# Nanobody variants against a cysteine rich repeat protein

The target is a cysteine rich repeat protein from Sphingomonadales.

Target sequence: MSKKMLIMATSAMLLSAAPLAAQNTVREACMPDIRQYCSAELATFSRDKVRACLIKNIKKTSPACQQAAKARRDAERAKKMGS

Starting nanobody, numbered sequentially along the chain: AVQLQASGGGFVQPGGSLRLSCAASGFTIINYPMGWFRQAPGKEREFVSAIFVGTGKTHYADSVKGRFTISRDNSKNTVYLQMNSLRAEDTATYYCAALDIRPGGGSPSHVYWGQGTQVTVSS

Backbone model:
């Protein structure tokens, strides 16, 4: 049962805060906007500070970034409602 | 393999100067934010300075503004930290770091850390 899965499952469980695919999509779509509007936060290498700054500035970001951020929010809402 | 080699630390009197170097291998620094962090014994690691190598845009912690200058030499794949007007409170192990923000480079964004170089400011 738990004996053979120890290598992979335990590491993945610690990172279950957000889906990996949704996280990568926002990073890819928003990186130009992050560099433009949130460079100070990015410079400290803090993911939380960058995310907070991006949320604050979301209306200024490109359509691609806004679409990716919306898709992530919609996916998080669907998970919460489906449980 | 991604490696960051920090060097240039040493012992210096207050008011003195040191220049740290961070040589990167396994990647080209132009695609990464590169930074310096420091940690004194018993304290948390803290941000010192960063450079967005592609644009040359720099950022500094308030405690080092006007005394430290970060720069890069893309041809040597190296970032530097010029530290002037050193004070006892600058004593720490200094670490070079790179933030991997490339598309598909893993999630969450990964920080590559170098080995530290010791800076000791003592009278």
């Amino acid at each position: 049962m738990s004996k053979k899965m120890l290598i992979m499952a335990t590491s993945a469980m610690l990172l279950s805060a957000a889906p990996l695919a949704a996280q990568n999509t926002v990073r890819e779509a928003c990186m130009p906007d992050i560099r433009q509007y949130c460079s100070a936060e990015l410079a400290t290498f803090s993911r939380d500070k960058v995310r907070a700054c991006l949320i604050k500035n979301i209306k200024k970001t490109s359509p691609a970034c806004q679409q990716a951020a919306k898709a992530r929010r919609d996916a998080e809402r669907a998970k919460k409602m489906g449980s | 393999a991604v490696q960051l080699q920090a060097s240039g630390g040493g012992f210096v009197q207050p008011g003195g100067s040191l220049r740290l170097s961070c040589a990167a291998s396994g990647f080209t620094i132009i695609n990464y934010p590169m930074g310096w962090f420091r940690q004194a014994p018993g304290k948390e690691r803290e941000f010192v300075s960063a450079i967005f190598v592609g644009t040359g845009k720099t950022h500094y912690a308030d405690s080092v503004k006007g005394r430290f200058t970060i720069s890069r030499d893309n041809s040597k794949n190296t970032v530097y930290l010029q530290m002037n007007s050193l004070r006892a409170e600058d004593t720490a192990t200094y670490y070079c770091a790179a933030l991997d923000i490339r598309p598909g480079g893993g999630s969450p964004s990964h920080v590559y850390w170098g080995q530290g170089t010791q800076v000791t400011v003592s009278s």

All structures and binding outcomes here come from a computational prediction, with nothing measured.

## 1. A97M

The first candidate carries A97M in CDR3, and predicted binding is greatly reduced. The alanine rests against target F45, whereas methionine yields no reliable complex. There is probably too little room for the longer side chain.

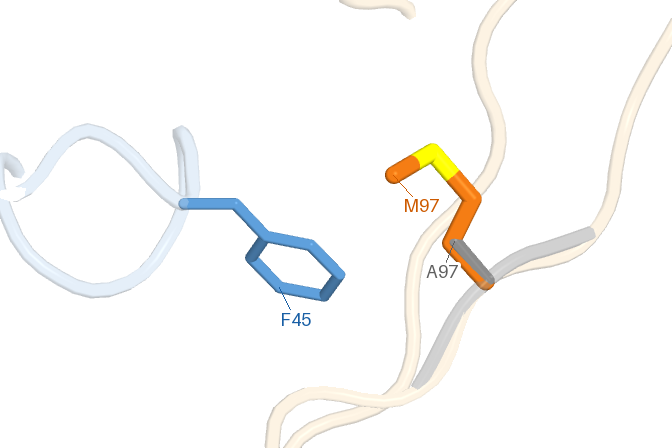
A97M overlaid on the earlier pose beside target F45, with the old side chain gray, the new one orange and target residues blue. Throughout, dashed lines are the polar contacts of just the one model drawn; the discussion ignores those that don't recur across predictions.

## 2. V111L

V111L, also in CDR3, sharply reduces predicted binding. This valine also meets target F45, and with leucine the binder's placement becomes uncertain. Both residues are hydrophobic, so size or branching is the likely problem.

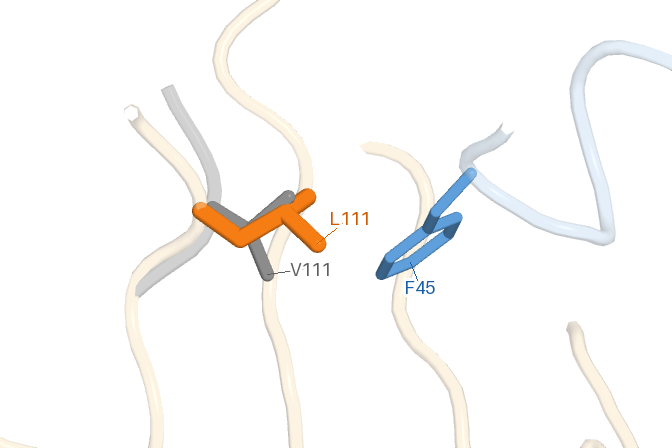
V111L superimposed on the earlier pose, with target F45.

## 3. H59I

With H59I in CDR2, predicted binding falls steeply. Histidine lies along S39, A40 and A43 of a target helix. The variant cannot be docked reliably, perhaps because isoleucine lacks the flat, polar ring that suits these small residues.

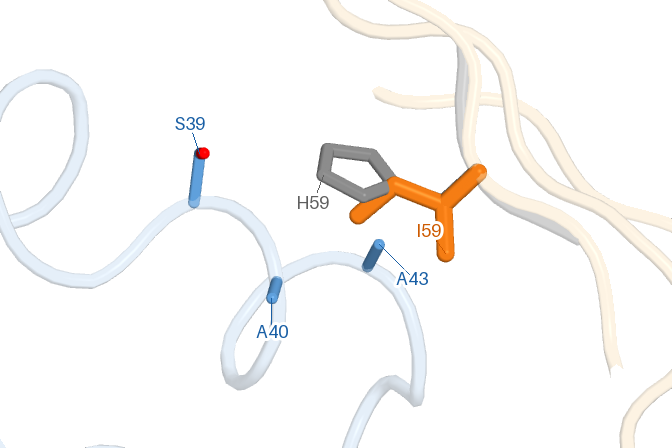
H59I laid over the earlier pose, beside target S39, A40 and A43.

## 4. F52A and G106Q

Combining F52A in CDR2 with G106Q in CDR3 reduces predicted binding. Originally the phenylalanine covers target S39, L42 and A43, and the glycine backbone hydrogen-bonds to target R27. The new arrangement is uncertain. Lost hydrophobic surface is a plausible cause, but either mutation could be responsible.

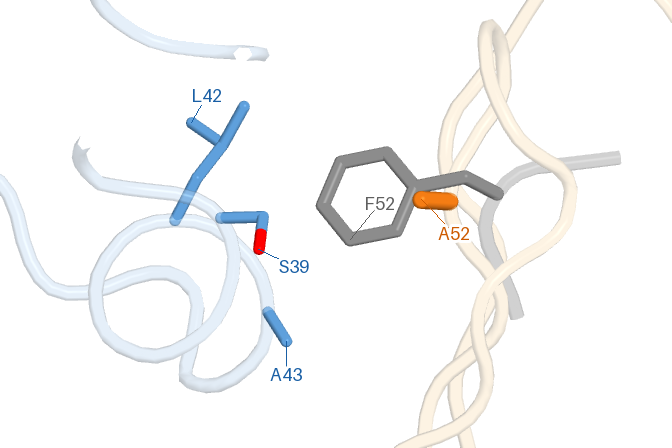
F52A in the earlier pose, with target S39, L42 and A43.

## 5. F52V and S107R

This candidate pairs F52V with S107R in CDR3, and predicted binding is reduced. The binder gives up its aromatic ring against the target helix, while arginine replaces a serine that has no consistent partner. With no dependable complex to inspect, the smaller side chain and the added charge both remain suspects.

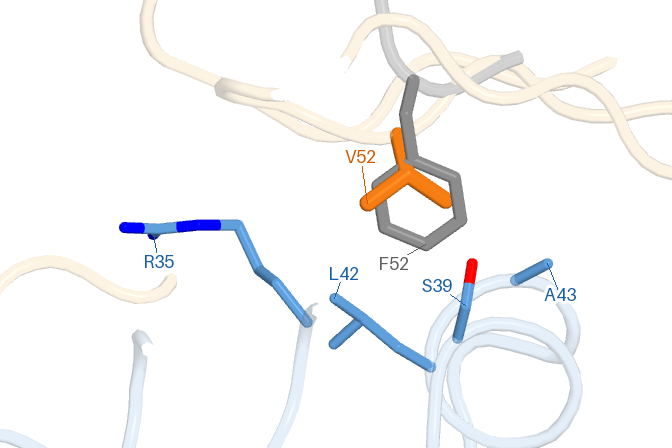
F52V with target R35, S39, L42 and A43.

## 6. G104A

G104A in CDR3 leaves predicted binding essentially unchanged. Glycine only grazes target E28 and alanine makes no lasting contact, so the methyl group seems to add little. The starting nanobody remains the best design so far.

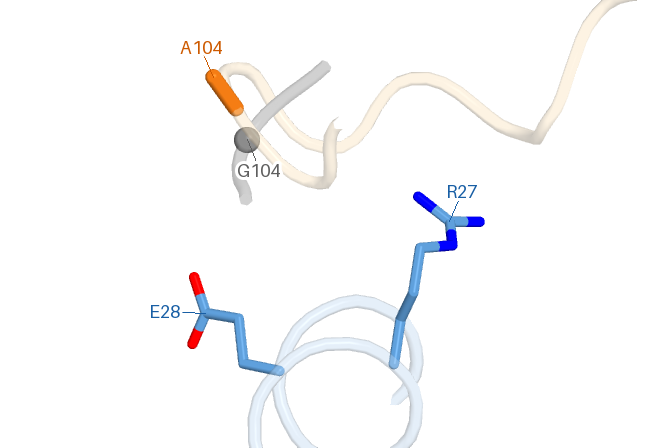
G104A near target R27 and E28.

## 7. H59M

H59M brings a large reduction in predicted binding. The histidine's fit against target S39, A40 and A43 gives way to an ill-defined complex. Flexible methionine fares much like branched isoleucine, suggesting that hydrophobicity alone is insufficient here.

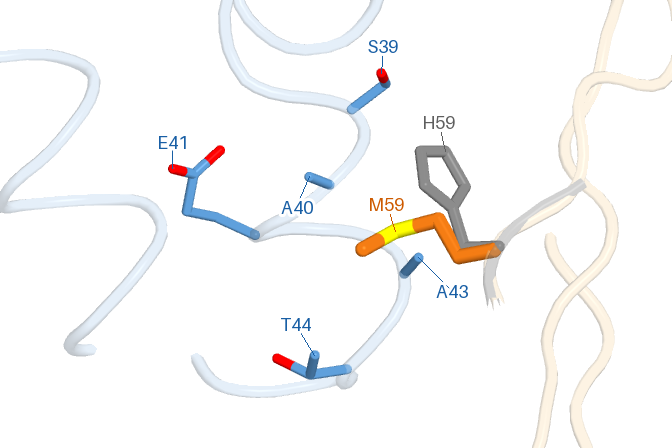
H59M overlaid on the earlier pose, along target S39, A40, E41, A43 and T44.

## 8. R102Y

When CDR3 takes R102Y, predicted binding is strongly reduced. The arginine hydrogen-bonds to target R27 through its backbone, and the tyrosine variant finds no convincing orientation. Tyrosine could in principle make the same bond, so the contacts do not explain the loss.

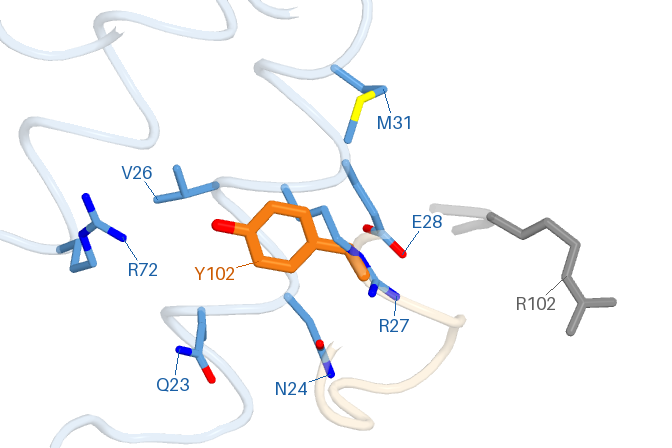
R102Y superimposed on the earlier pose, among target residues including R27, E28 and M31.

## 9. P33M and K57Y

Together, P33M in CDR1 and K57Y in CDR2 reduce predicted binding. Proline sits against target F45 and lysine hydrogen-bonds to target S39, but neither replacement can be located with confidence. The cost could arise at either site.

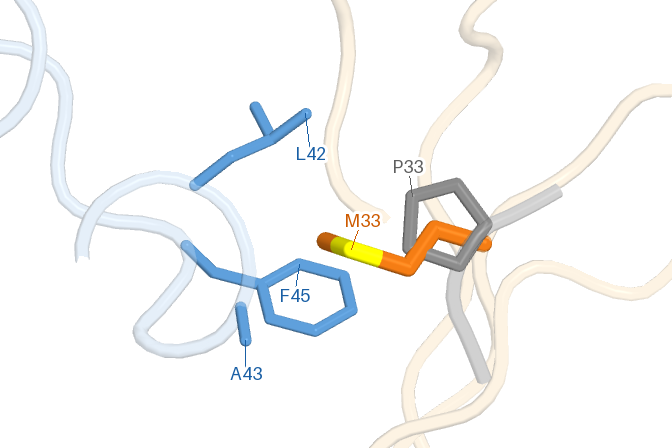
P33M beside target L42, A43 and F45.

## 10. G35F

The CDR1 mutation G35F greatly reduces predicted binding. Glycine just reaches target F45, and phenylalanine leaves the complex unresolved, probably by crowding the space the target's ring occupies. The starting sequence is retained.

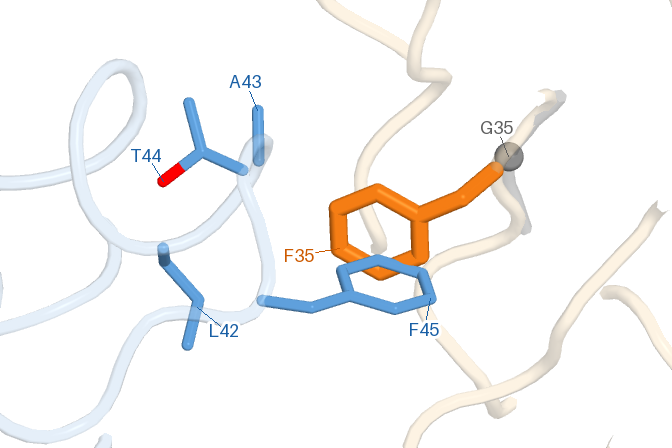
G35F laid over the earlier pose, with target L42, A43, T44 and F45.

## 11. G106P and S107D

With G106P and S107D in CDR3, predicted binding is greatly improved. Proline keeps the backbone hydrogen bond to target R27, and aspartate settles against that arginine, where serine had no stable contact. Binder D100 gains a backbone hydrogen bond to R27, while binder P103 loses its packing against target E28.

Proline may stiffen the loop, and negative charge should suit the arginine, though their contributions cannot be separated. Both mutations are carried forward.

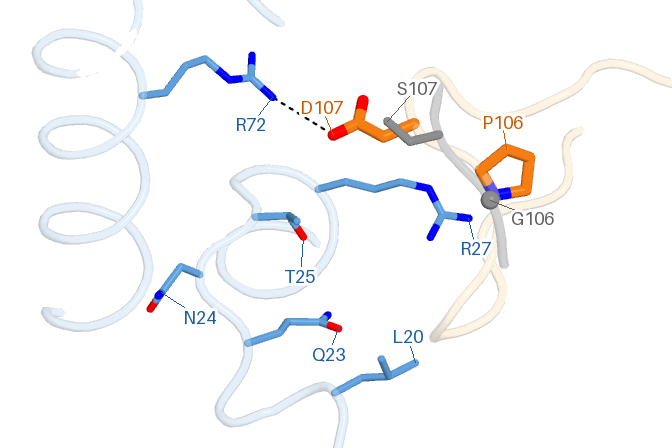
G106P and S107D among target residues including N24, T25 and R27.

## 12. P33I

Adding P33I improves predicted binding. Isoleucine preserves proline's contact with target F45 and also reaches target L42, plausibly filling this hydrophobic patch better. Binder F52 loses contact with target A43, and binder G104 loses a backbone hydrogen bond to target E28, but this candidate still becomes the best design so far.

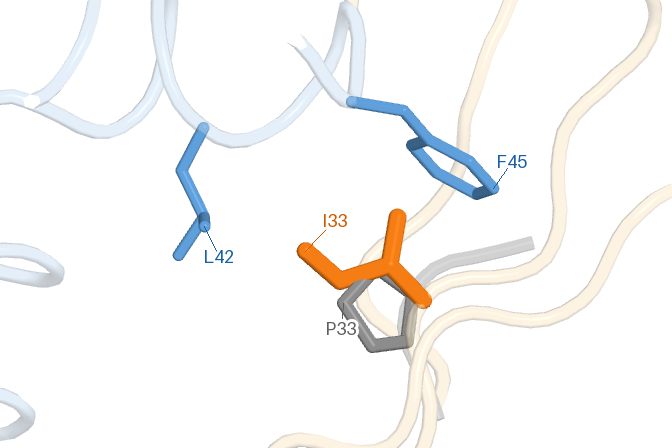
P33I with target L42 and F45.

## 13. P108D

After P108D in CDR3, predicted binding is about the same. Proline leans against target R47, whereas aspartate only brushes it and forms no salt bridge despite the complementary charge. Binder D107 also loses its packing against target R27. Proline is kept.

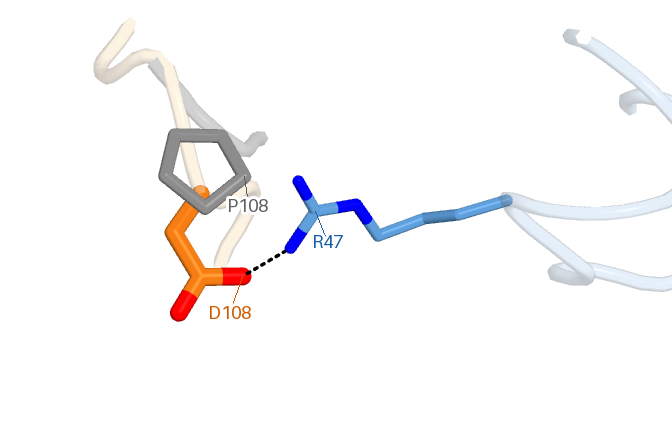
P108D beside target R47.

## 14. G105D

G105D in CDR3 reduces predicted binding and is dropped. The glycine's backbone hydrogen bond to target R27 is replaced by glancing contacts with target N24 and R27, and binder D107 and S109 lose their hold on that arginine. Glycine may allow a loop shape that aspartate disfavors.

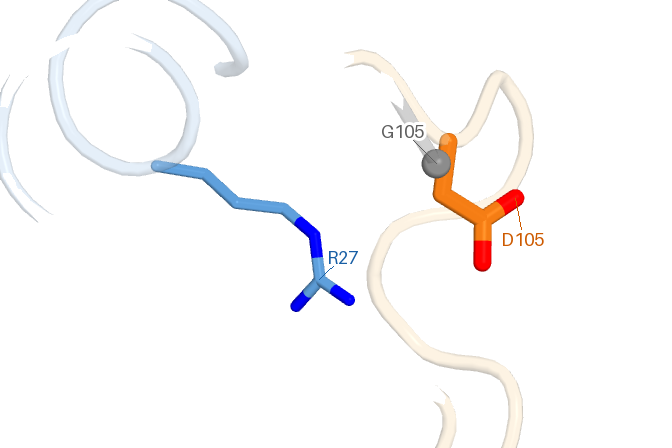
G105D beside target R27.

## 15. G104Y

The G104Y candidate shows no appreciable change in predicted binding and is not kept. Like glycine, tyrosine only skims target E28. Binder P108 shifts from target R47 to R27, while binder D107 and S109 lose their R27 contacts. Those same losses accompany G105D, which hints that its penalty arises at position 105 itself.

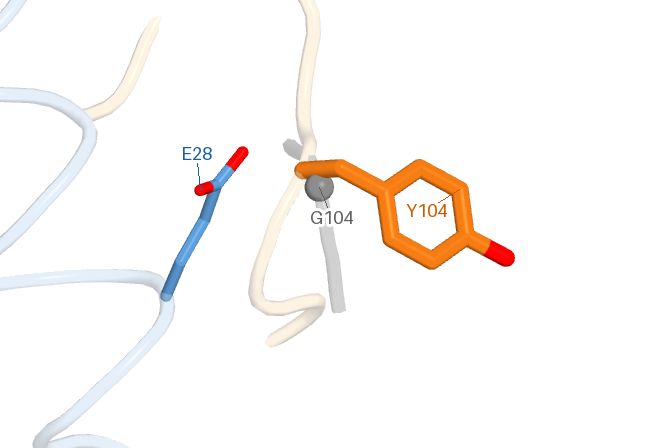
G104Y near target E28.

## 16. G54D

G54D in CDR2 gives improved predicted binding. Where glycine has no regular partner, aspartate forms a salt bridge with target R35, and binder F52 now lies against that arginine too. Pairing this charge probably extends the interface, and the mutation joins the best design so far.

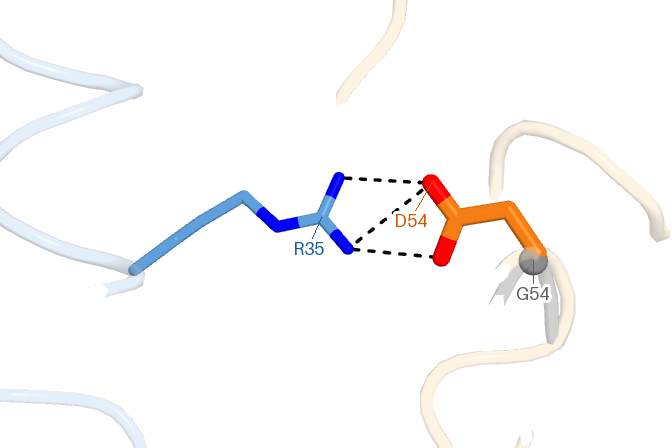
G54D with target R35.

## 17. H59N and S109Y

H59N in CDR2 comes with S109Y in CDR3, and predicted binding is reduced. In the best design so far, histidine hydrogen-bonds to target S39 and contacts S39, A40 and A43; asparagine retains only A43.

Tyrosine trades serine's hydrogen bond to target R27 for packing against target L42, F45, S46 and R47, plus a backbone hydrogen bond to R47. Binder P103 regains target E28, and binder P108 loses R47. Losing the histidine may outweigh the tyrosine's broader contact, although neither mutation is tested alone.

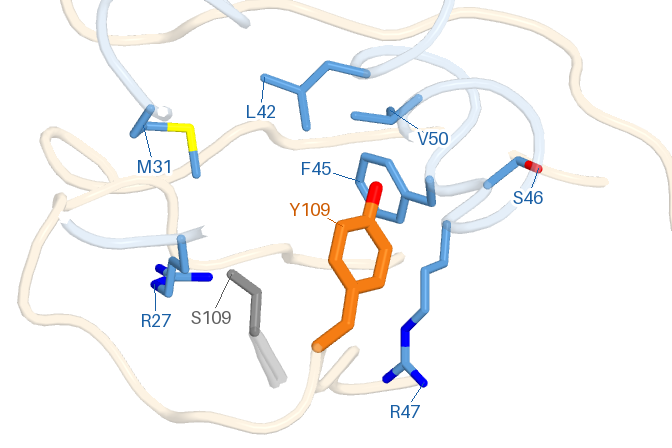
S109Y among target residues including R27, L42, F45, S46 and R47.

## What the predictions favor

The best design overall is candidate 16, carrying P33I, G54D, G106P and S107D. Its interface is confidently modelled, and predicted binding is greatly improved over the start.

Final sequence: AVQLQASGGGFVQPGGSLRLSCAASGFTIINYIMGWFRQAPGKEREFVSAIFVDTGKTHYADSVKGRFTISRDNSKNTVYLQMNSLRAEDTATYYCAALDIRPGGPDPSHVYWGQGTQVTVSS

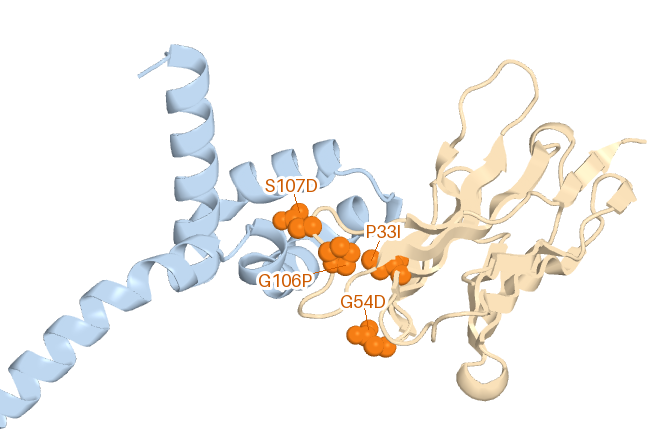
The final complex, with the target pale blue, the binder pale orange and side chains that differ from the start as orange spheres.

Around target L42, A43, T44 and F45, the predictions favor a closely fitted hydrophobic surface, supplied by binder I33, F37, F47, A50, L99 and V111. Small residues at binder G35 and A97 appear to leave room for F45.

Along the target's helical surface from R35 to A43, they favor histidine at binder position 59, an acidic side chain at 54 and probably an aromatic ring at 52.

Target R27 is best served by a loop that offers backbone hydrogen bonds, here from binder D100, R102, G105 and P106. D100 adds a salt bridge and S109 a hydrogen bond, and P106 with D107 is favored as a pair. Binder positions 104 and 108 tolerate the replacements tried, without gain.

The predictions argue against extra bulk at binder positions 35, 97 and 111, aliphatic replacements for H59, tyrosine at 102 and aspartate at 105. An acidic residue near a target arginine is expected to help only where the geometry suits it.